# Swapping residues in an antibody Fv against a TerB family protein

The binder covered a mostly helical surface of a TerB family tellurite resistance protein from Myxococcota, where acidic side chains lay among hydrophobic ones.

Target sequence: MSYHRAVTFDDLEEGERIALMGLVRLMVHVDGEFSREEVQALSGLARDLGAARFWASMSEVQTMEVGDLTAIVGEVARPEIREWMYGVLLGIAAVDGIADGESELLGWLMDAWSLGD

Starting Fv: VH: DVQLQESGPSLVKPSQTLSLTCSVTGDSVTRGPWSWIRKFPGNRLEYMGYVFVKGLTAYNPSLKSRISITRDTSKNQYYLDLNSVTTEDTATYYCANLNRDYWGQGTLVTVSA VL: DIVLTQSPATLSVTPGNSVSLSCRASQSVSDNLHWYQQKSHESPRLLIKYASTLQSGIPSRFRGRGRGTRFRLSINSVETEDFGMYFCQQDKSWPYTFGGGTKLEIK

Folding the sequences together gives this model.
């Protein structure tokens, strides 16, 4: 696996940070518990972004209303960030094989961000 | 073309459950959010709630625990159940997807003894 | 809940004249403010998204502006087809809310 460079939270606007973390919450089972596989995938992402802010941000989004999260996601405007976030979520989904619910979220996101050009 | 159509009773007695169906053609209910919105006499609109990916829901707190929005992906439909209705629940009910500007035609439901 | 207050409640206008409708939010909604038109016996129709983005198929005589707590919808040279109800709607904060509406009617 190679990246041109690792994205950190300093590269993201506040709304982009919340959108990413909210999408991660919606992608994985966040009914109060994470699977072992989900923890491993999240640990890798947390290391890349900045672990302290990642886990603090995850706690922050756990209590947000779904309606607020979807509105914030829709406000993400930068094309390079949209594509990067989609790739991150796809990578997380691939850990367990892409479930129907994960496919729904990715499909919604593709439409919301016009990624299917 | 996408079409949304509400169906259900036009008259419901107080204390009963109001149950409505939205039939969606031309798009999938898996591509939500799919919402219920009502318009009261006097033109006040209320966003009641929606169903989203994985069946996640968001409900207006004003409806407390009286509201349930569910979906059936095999029928491409989603539903509103509103429990313990009163005459204050008399309204025109719309199914909608506001992100895409999809609206049903609306169905008037009267709550009366 | 974010309260959207629309004024005036009713606006009477002679076709050909221009009008402006107001929507005020009880707290900032950024640009997450959308305008709908609803004519008698029809479903609402989206006119303006994100305060100022005119939707496809909507005549250019409609213009939206504003940010934060104060928003306006302008209609230059009102036509007879424009009469009806106009609602603002916010989706910044859950629960999403609508304004009380402005009725645009013939003078």
């Amino acid at each position: 696996m190679s990246y041109h460079r690792a994205v950190t939270f300093d590269d993201l606007e506040e709304g982009e940070r919340i959108a990413l973390m909210g999408l991660v919450r919606l992608m994985v089972h966040v009914d109060g518990e994470f699977s072992r596989e989900e923890v491993q995938a999240l640990s890798g992402l947390a290391r890349d972004l900045g672990a302290a802010r990642f886990w603090a941000s995850m706690s922050e989004v756990q209590t947000m209303e779904v309606g607020d999260l979807t509105a914030i996601v829709g406000e993400v405007a930068r094309p390079e960030i949209r594509e990067w976030m989609y790739g991150v979520l796809l990578g997380i989904a691939a850990v367990d094989g892409i479930a129907d619910g994960e496919s729904e979220l990715l499909g919604w996101l593709m439409d919301a961000w016009s990624l299917g050009d | 073309d996408v079409q949304l159509q509400e169906s259900g009773p036009s008259l419901v007695k107080p204390s009963q459950t109001l149950s409505l169906t939205c039939s969606v053609t031309g798009d999938s209910v898996t591509r939500g959010p799919w919402s219920w919105i009502r318009k009261f006499p006097g033109n006040r609109l209320e966003y009641m709630g929606y169903v989203f990916v994985k069946g996640l829901t968001a409900y207006n707190p004003s409806l407390k625990s009286r509201i349930s929005i569910t979906r059936d992906t095999s029928k491409n439909q989603y539903y509103l159940d509103l429990n313990s209705v009163t005459t204050e629940d008399t309204a025109t009910y719309y199914c909608a997807n506001l992100n895409r500007d999809y609206w049903g035609q609306g169905t008037l439901v009267t709550v009366s003894a | 809940d974010i309260v959207l207050t629309q004024s005036p409640a009713t606006l009477s206008v002679t076709p050909g004249n221009s009008v402006s409708l107001s929507c005020r939010a009880s707290q900032s909604v950024s640009d997450n403010l959308h305008w709908y038109q609803q004519k008698s016996h029809e479903s609402p129709r989206l006119l303006i998204k994100y305060a100022s983005t005119l939707q496809s198929g909507i005549p250019s005589r409609f213009r939206g502006r504003g940010r934060g707590t104060r928003f306006r919808l302008s209609i230059n040279s009102v036509e007879t087809e424009d009469f009806g109800m106009y609602f603002c709607q916010q989706d910044k904060s859950w629960p999403y809310t609508f304004g009380g509406g402005t009725k645009l009617e013939i003078k």

All structures and binding effects here were computed, so they are plausible guesses rather than measurements. Binder residues carry HC (heavy chain) or LC (light chain), and unprefixed residues belong to the target. Numbering is sequential along each chain.

At the start, HC F52 and HC V53 together covered T70, E104, L105 and W108, while CDR-L3 lay by G67 and D68. Salt bridges joined HC R31 and HC R100 to D111, framework HC R71 to E104, and LC K92 to E75. Each trial was built on and compared with the parent sequence, the best design up to that point.

## Trial 1: HC G32R and LC Y96I

HC G32 in CDR-H1 grazed W108, and LC Y96 in CDR-L3 hydrogen-bonded to the G67 backbone. When the swaps were modeled, the complex was destabilized, and the parent stayed. No reliable pose emerged. Isoleucine lacks the tyrosine hydroxyl and arginine needs far more room than glycine, so either could have been responsible.

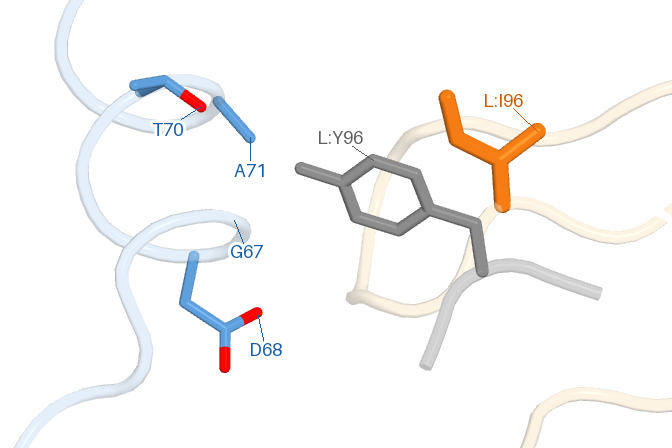
LC Y96I with G67, D68, T70 and A71, showing the old side chain in gray, the new in orange and target residues in blue. Each close-up shows one of several predicted models, with close polar atoms joined by dashes; some don't hold up in repeat predictions, and the text doesn't count them.

## Trial 2: HC Y50T and LC K92N

HC Y50 in CDR-H2 rested on G67 and hydrogen-bonded to its backbone, while LC K92 in CDR-L3 paired with E75. The predicted change in binding was a large decrease, and both swaps were dropped. The binder could not be placed with confidence. Threonine may have fallen short of G67, and neutral asparagine could not form a salt bridge.

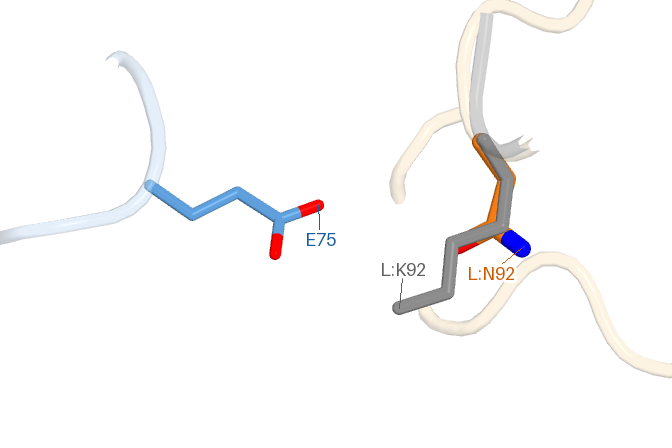
LC K92N near E75, with the variant overlaid on the parent's pose.

## Trial 3: HC T30R and LC S93K

HC T30 in CDR-H1 lay against E104, and LC S93 in CDR-L3 brushed D68. Put simply, the pair was predicted to make the binder stick more tightly, and it entered the parent sequence. HC R30 kept the packing and added salt bridges to D100 and E104, whereas LC K93 still only brushed D68. Both brought positive charge toward acidic residues, which probably helped, though neither was tested alone.

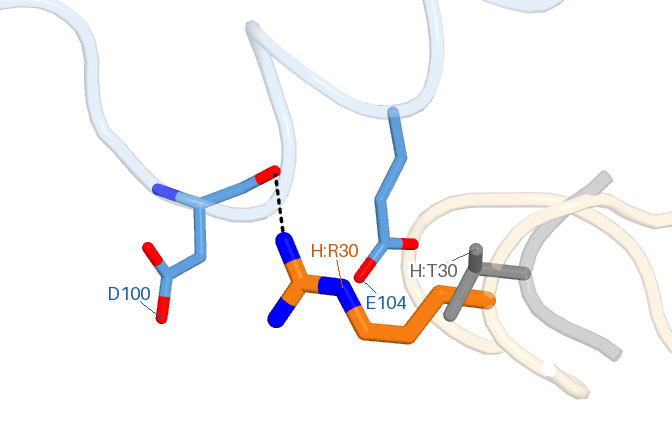
HC T30R with D100 and E104.

## Trial 4: HC R100G

HC R100 in CDR-H3 formed a salt bridge with D111. The binder bearing glycine was predicted to stick worse than the parent, so arginine stayed. Glycine made no lasting target contact, and the missing charge pair was the likely cost.

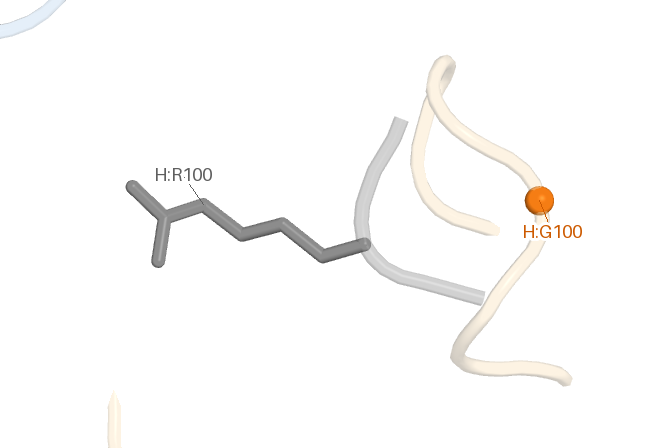
HC R100G, with the parent overlaid on the new pose and no target residue near enough to draw.

## Trial 5: HC K54R, HC L56F, HC A58G and LC N32H

In CDR-H2, HC K54 hydrogen-bonded to the L26 and M27 backbones, touched G101 and bonded to E104 through its own backbone. HC L56 touched L26, HC A58 grazed G67, and LC N32 in CDR-L1 had no consistent partner. When the four swaps were modeled, the complex was greatly stabilized, and all were carried forward.

HC R54 kept the lysine's contacts and added H29. HC F56 spread over L26, H29 and V66, while HC G58 held no stable contact. LC H32 lay against A71 and E75, hydrogen-bonding to the latter. Nearby, HC Y50 traded a bond to T70 for bonding and packing at G67, HC F52 gained V66, and LC W94 left G67. Fuller coverage of the surface plausibly explained the gain, but no single swap could be credited.

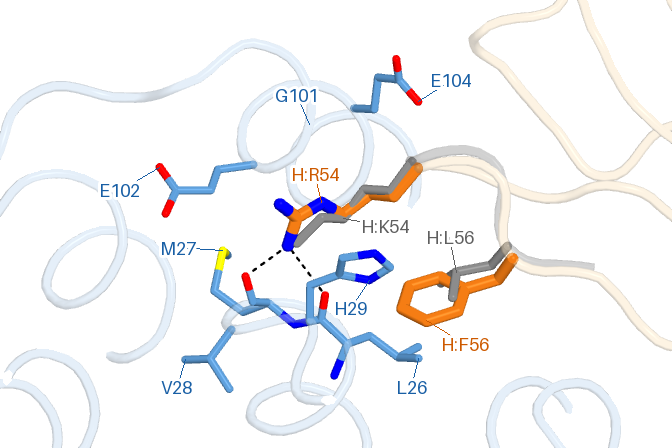
HC K54R and HC L56F with L26, M27, V28, H29, G101, E102 and E104.

## Trial 6: HC V53I and LC W94F

HC V53 in CDR-H2 sat against E104 and L105. LC W94 in CDR-L3 lay on E65, its backbone bonded to D68. Computed binding decreased, and the parent was retained. Both new residues kept those contacts, and HC I53 also reached W108. HC Y50 gained a bond to E65, but LC H32 lost its packing against A71 and LC Y96 against G67. Looser light-chain seating may have outweighed the additions.

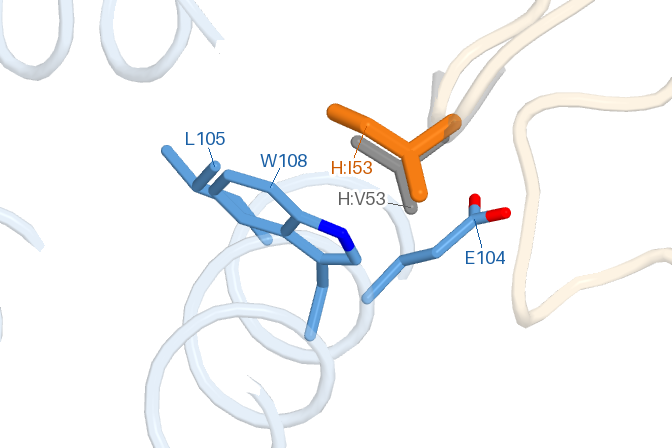
HC V53I with E104, L105 and W108.

## Trial 7: HC R30T and HC R54N

HC R30 paired with E104, while HC R54 bonded to L26, M27 and E104 and touched H29 and G101. In short, the swaps were predicted to loosen binding greatly, and neither was kept. The resulting pose was uncertain. Both replaced long, positive side chains with short, neutral ones, probably a poor match for this acidic region.

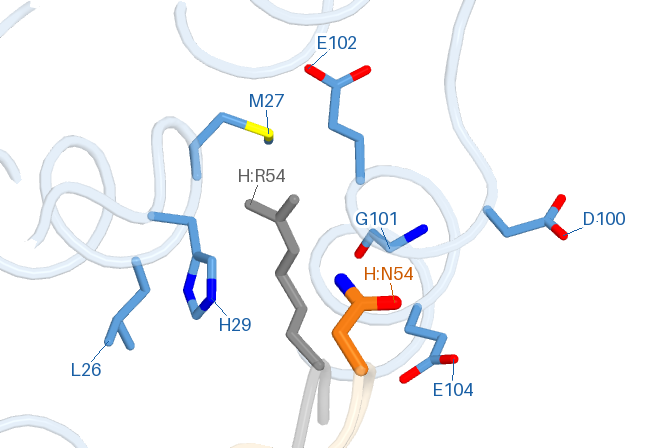
HC R54N overlaid on the parent's pose, with L26, M27, H29, D100, G101, E102 and E104.

## Trial 8: LC K92R

LC K92 formed a salt bridge with E75. The binder bearing arginine was predicted to stick better and became the parent sequence. LC R92 kept the bridge and also packed against E75. With charge unchanged, the gain probably came from arginine's longer reach and broad, flat tip.

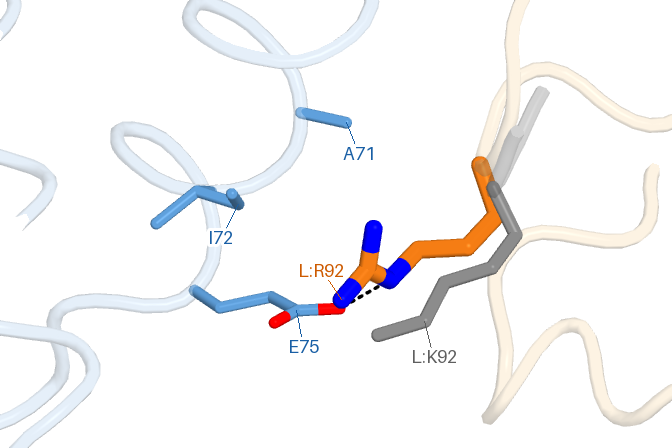
LC K92R with A71, I72 and E75.

## Trial 9: HC V53R, HC R54M, LC R92F and LC W94S

HC V53 touched E104 and L105, and HC R54 engaged L26, M27, G101 and E104. LC R92 paired with E75, and LC W94 met E65 and D68. When these swaps were modeled, the complex was strongly destabilized, and the parent stayed. Without a dependable pose, the cause remained open: crowding near L105, lost hydrogen bonds, a lost salt bridge and reduced aromatic packing were all possible.

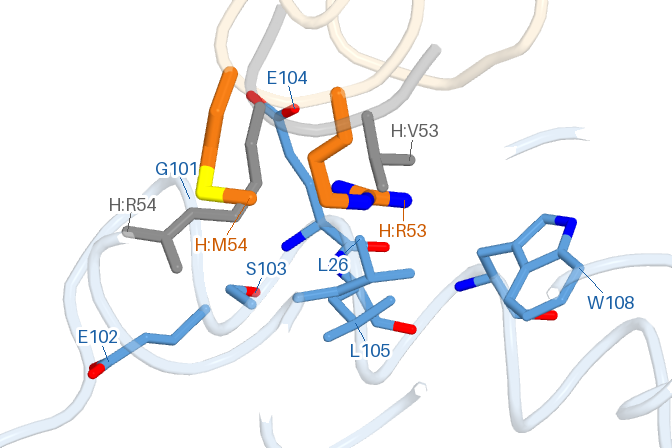
HC R54M and HC V53R overlaid on the parent's pose, with L26, G101, E102, S103, E104, L105 and W108.

## Trial 10: HC F52L

HC F52 in CDR-H2 nestled among V66, T70 and W108. The predicted change in binding was a decrease, so phenylalanine stayed. The binder adopted a different pose, with HC L52 against P79. The aromatic ring had apparently helped locate the binder in a way that the smaller leucine could not.

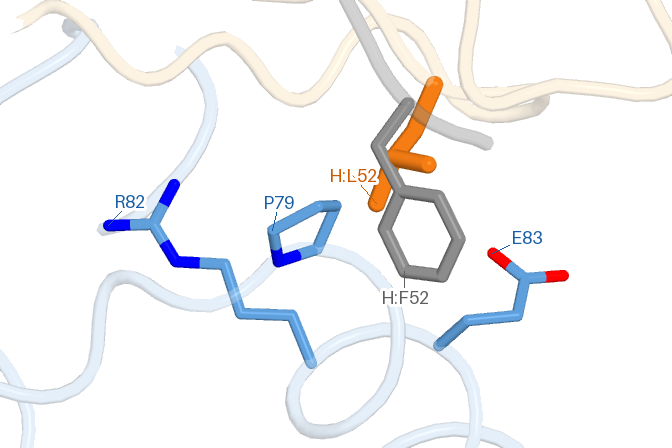
HC F52L with P79, R82 and E83, the parent overlaid on the new pose.

## Trial 11: HC G32A

HC G32 made only glancing contact with W108. Put simply, alanine was predicted to leave the binder sticking about as before, and the parent was unchanged. HC A32 touched W108 just as lightly, suggesting that a methyl group fitted but added little.

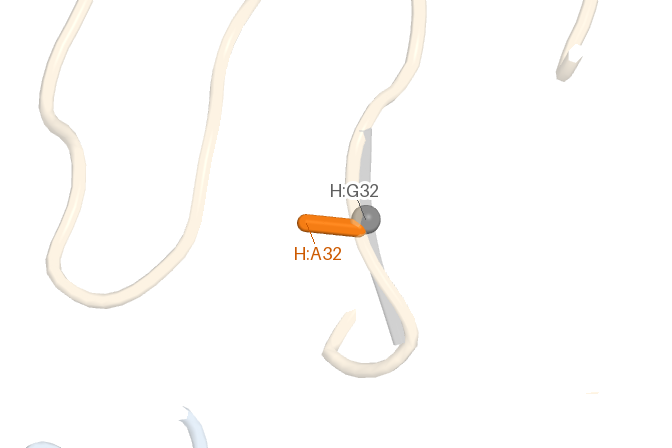
HC G32A, with no target residue near enough to draw.

## Trial 12: HC R31W and HC F56K

HC R31 in CDR-H1 paired with D111, and HC F56 covered L26 and V66. The binder bearing both swaps was predicted to stick far worse than the parent and was set aside. The pose shifted, leaving HC W31 against E104 and HC K56 against L26 alone. Salt bridges from HC R30 to D100 and from LC K93 to D68, both present in the parent, also disappeared. Removing a charge pair while placing lysine on a hydrophobic patch probably unseated the binder.

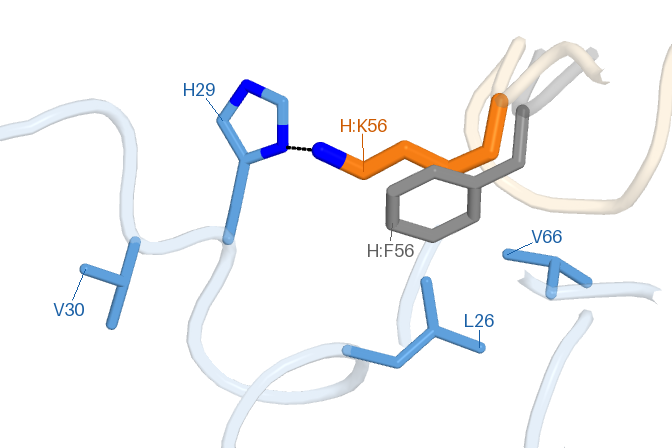
HC F56K with L26, H29, V30 and V66.

## Trial 13: LC H32F and LC Y96Q

LC H32 touched A71 and E75 and hydrogen-bonded to E75, while LC Y96 lay on G67 and bonded to its backbone. When the pair was modeled, the complex was greatly destabilized, and both swaps were discarded. LC F32 touched G74 and E75 without a hydrogen bond, and LC Q96 found no steady partner. HC Y50 also lost its G67 packing, and LC K93 its bridge to D68. These sites seemed to suit rings that could also hydrogen-bond, though the two effects were not separated.

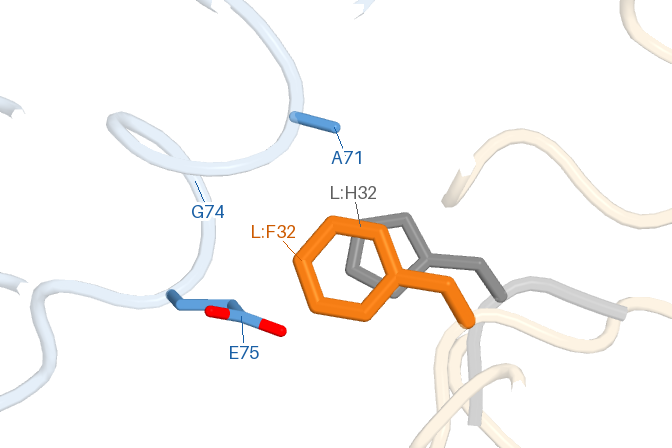
LC H32F with A71, G74 and E75.

## Trial 14: LC W94K

LC W94 rested on E65 and bonded through its backbone to D68. Computed binding fell sharply, so tryptophan stayed. No trustworthy pose was obtained. Despite the acidic neighbors, positive charge apparently could not replace the broad indole surface.

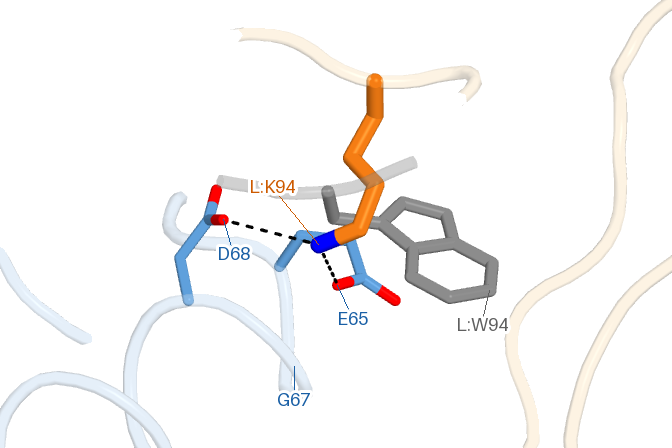
LC W94K with E65, G67 and D68.

## Trial 15: LC D91F

LC D91 in CDR-L3 scarcely reached A71. In short, the swap was predicted to make the binder stick less tightly, and it was dropped. LC F91 only brushed E75. HC G32 and HC V53 gained contacts with W108, and LC Y50 bonded to E75, but LC H32 lost A71 and LC R92 lost both its packing and its salt bridge with E75. The bulky ring probably disturbed more useful neighbors.

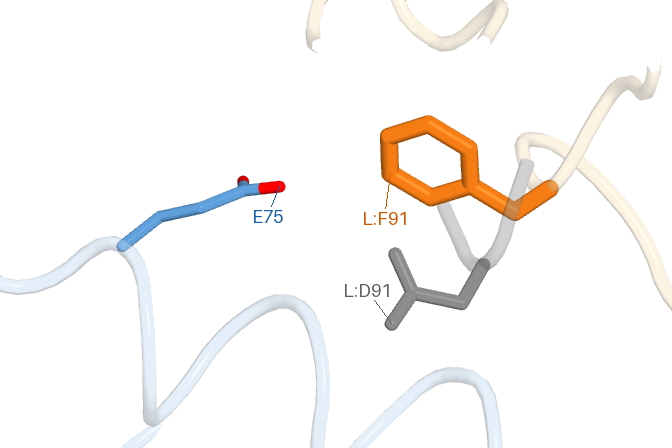
LC D91F with E75.

## Trial 16: HC R54H

HC R54 bonded to the L26 and M27 backbones, touched G101 and held E104 through its own backbone. The binder bearing histidine was predicted to stick worse than the parent, which was kept. HC H54 retained G101 and E104 and touched V30, but lost the bonds to L26 and M27, probably for lack of reach. HC R30 also lost D100, and HC F56 lost V66.

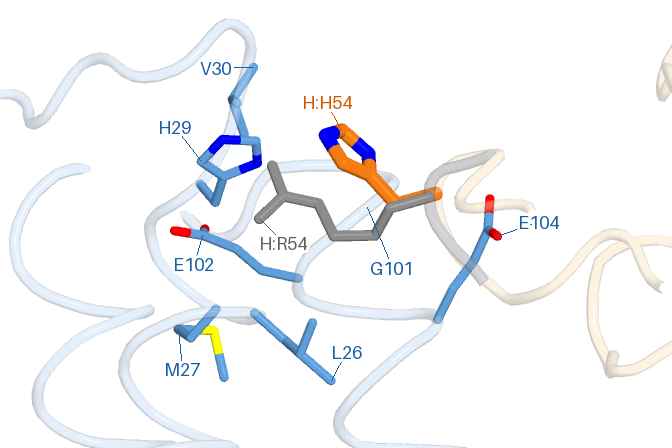
HC R54H with L26, M27, H29, V30, G101, E102 and E104.

## The resulting design

The best design came from trial 8 and carried HC T30R, HC K54R, HC L56F, HC A58G, LC N32H, LC K92R and LC S93K. It was predicted to bind far better than the start, with a confidently modeled interface.

Final Fv: VH: DVQLQESGPSLVKPSQTLSLTCSVTGDSVRRGPWSWIRKFPGNRLEYMGYVFVRGFTGYNPSLKSRISITRDTSKNQYYLDLNSVTTEDTATYYCANLNRDYWGQGTLVTVSA VL: DIVLTQSPATLSVTPGNSVSLSCRASQSVSDHLHWYQQKSHESPRLLIKYASTLQSGIPSRFRGRGRGTRFRLSINSVETEDFGMYFCQQDRKWPYTFGGGTKLEIK

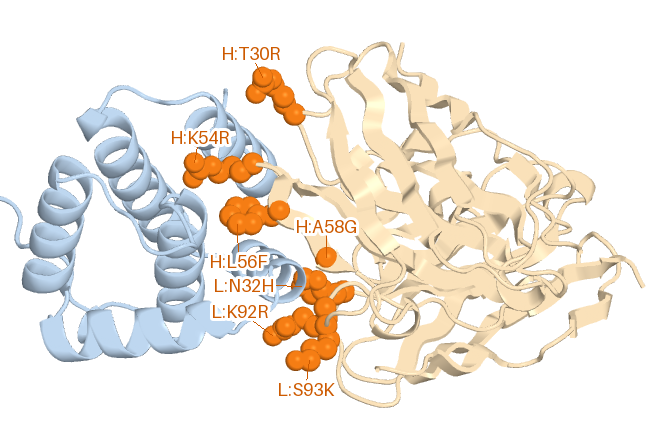
The whole final complex, with the target pale blue, the binder pale orange and side chains that differ from the start as orange spheres.

## What this target wants from a binder

The predictions favored positive side chains facing the target's acids: HC R30 at D100 and E104, HC R31 and HC R100 at D111, and LC R92 at E75. Single swaps supported arginine over glycine at HC 100 and over lysine at LC 92. HC R71 and LC K93 added bridges to E104 and D68, although their individual worth was untested. At HC 54, arginine reached the L26 and M27 backbones where histidine did not.

They also favored aromatic packing, with HC F52 against V66, T70 and W108, HC F56 over L26 and V66, and LC W94 on E65. Rings able to hydrogen-bond suited G67 (HC Y50 and LC Y96) and E75 (LC H32), and compact HC V53 suited L105. Evidence for these last four residues and HC F56 came only from combined swaps.

The predictions argued against shrinking HC F52 to leucine, adding a bulky ring at LC 91, or removing established salt bridges. Positive charge was not favored everywhere: designs that put lysine in place of a packing ring, alone at LC 94 or alongside another swap at HC 56, were predicted to bind far worse.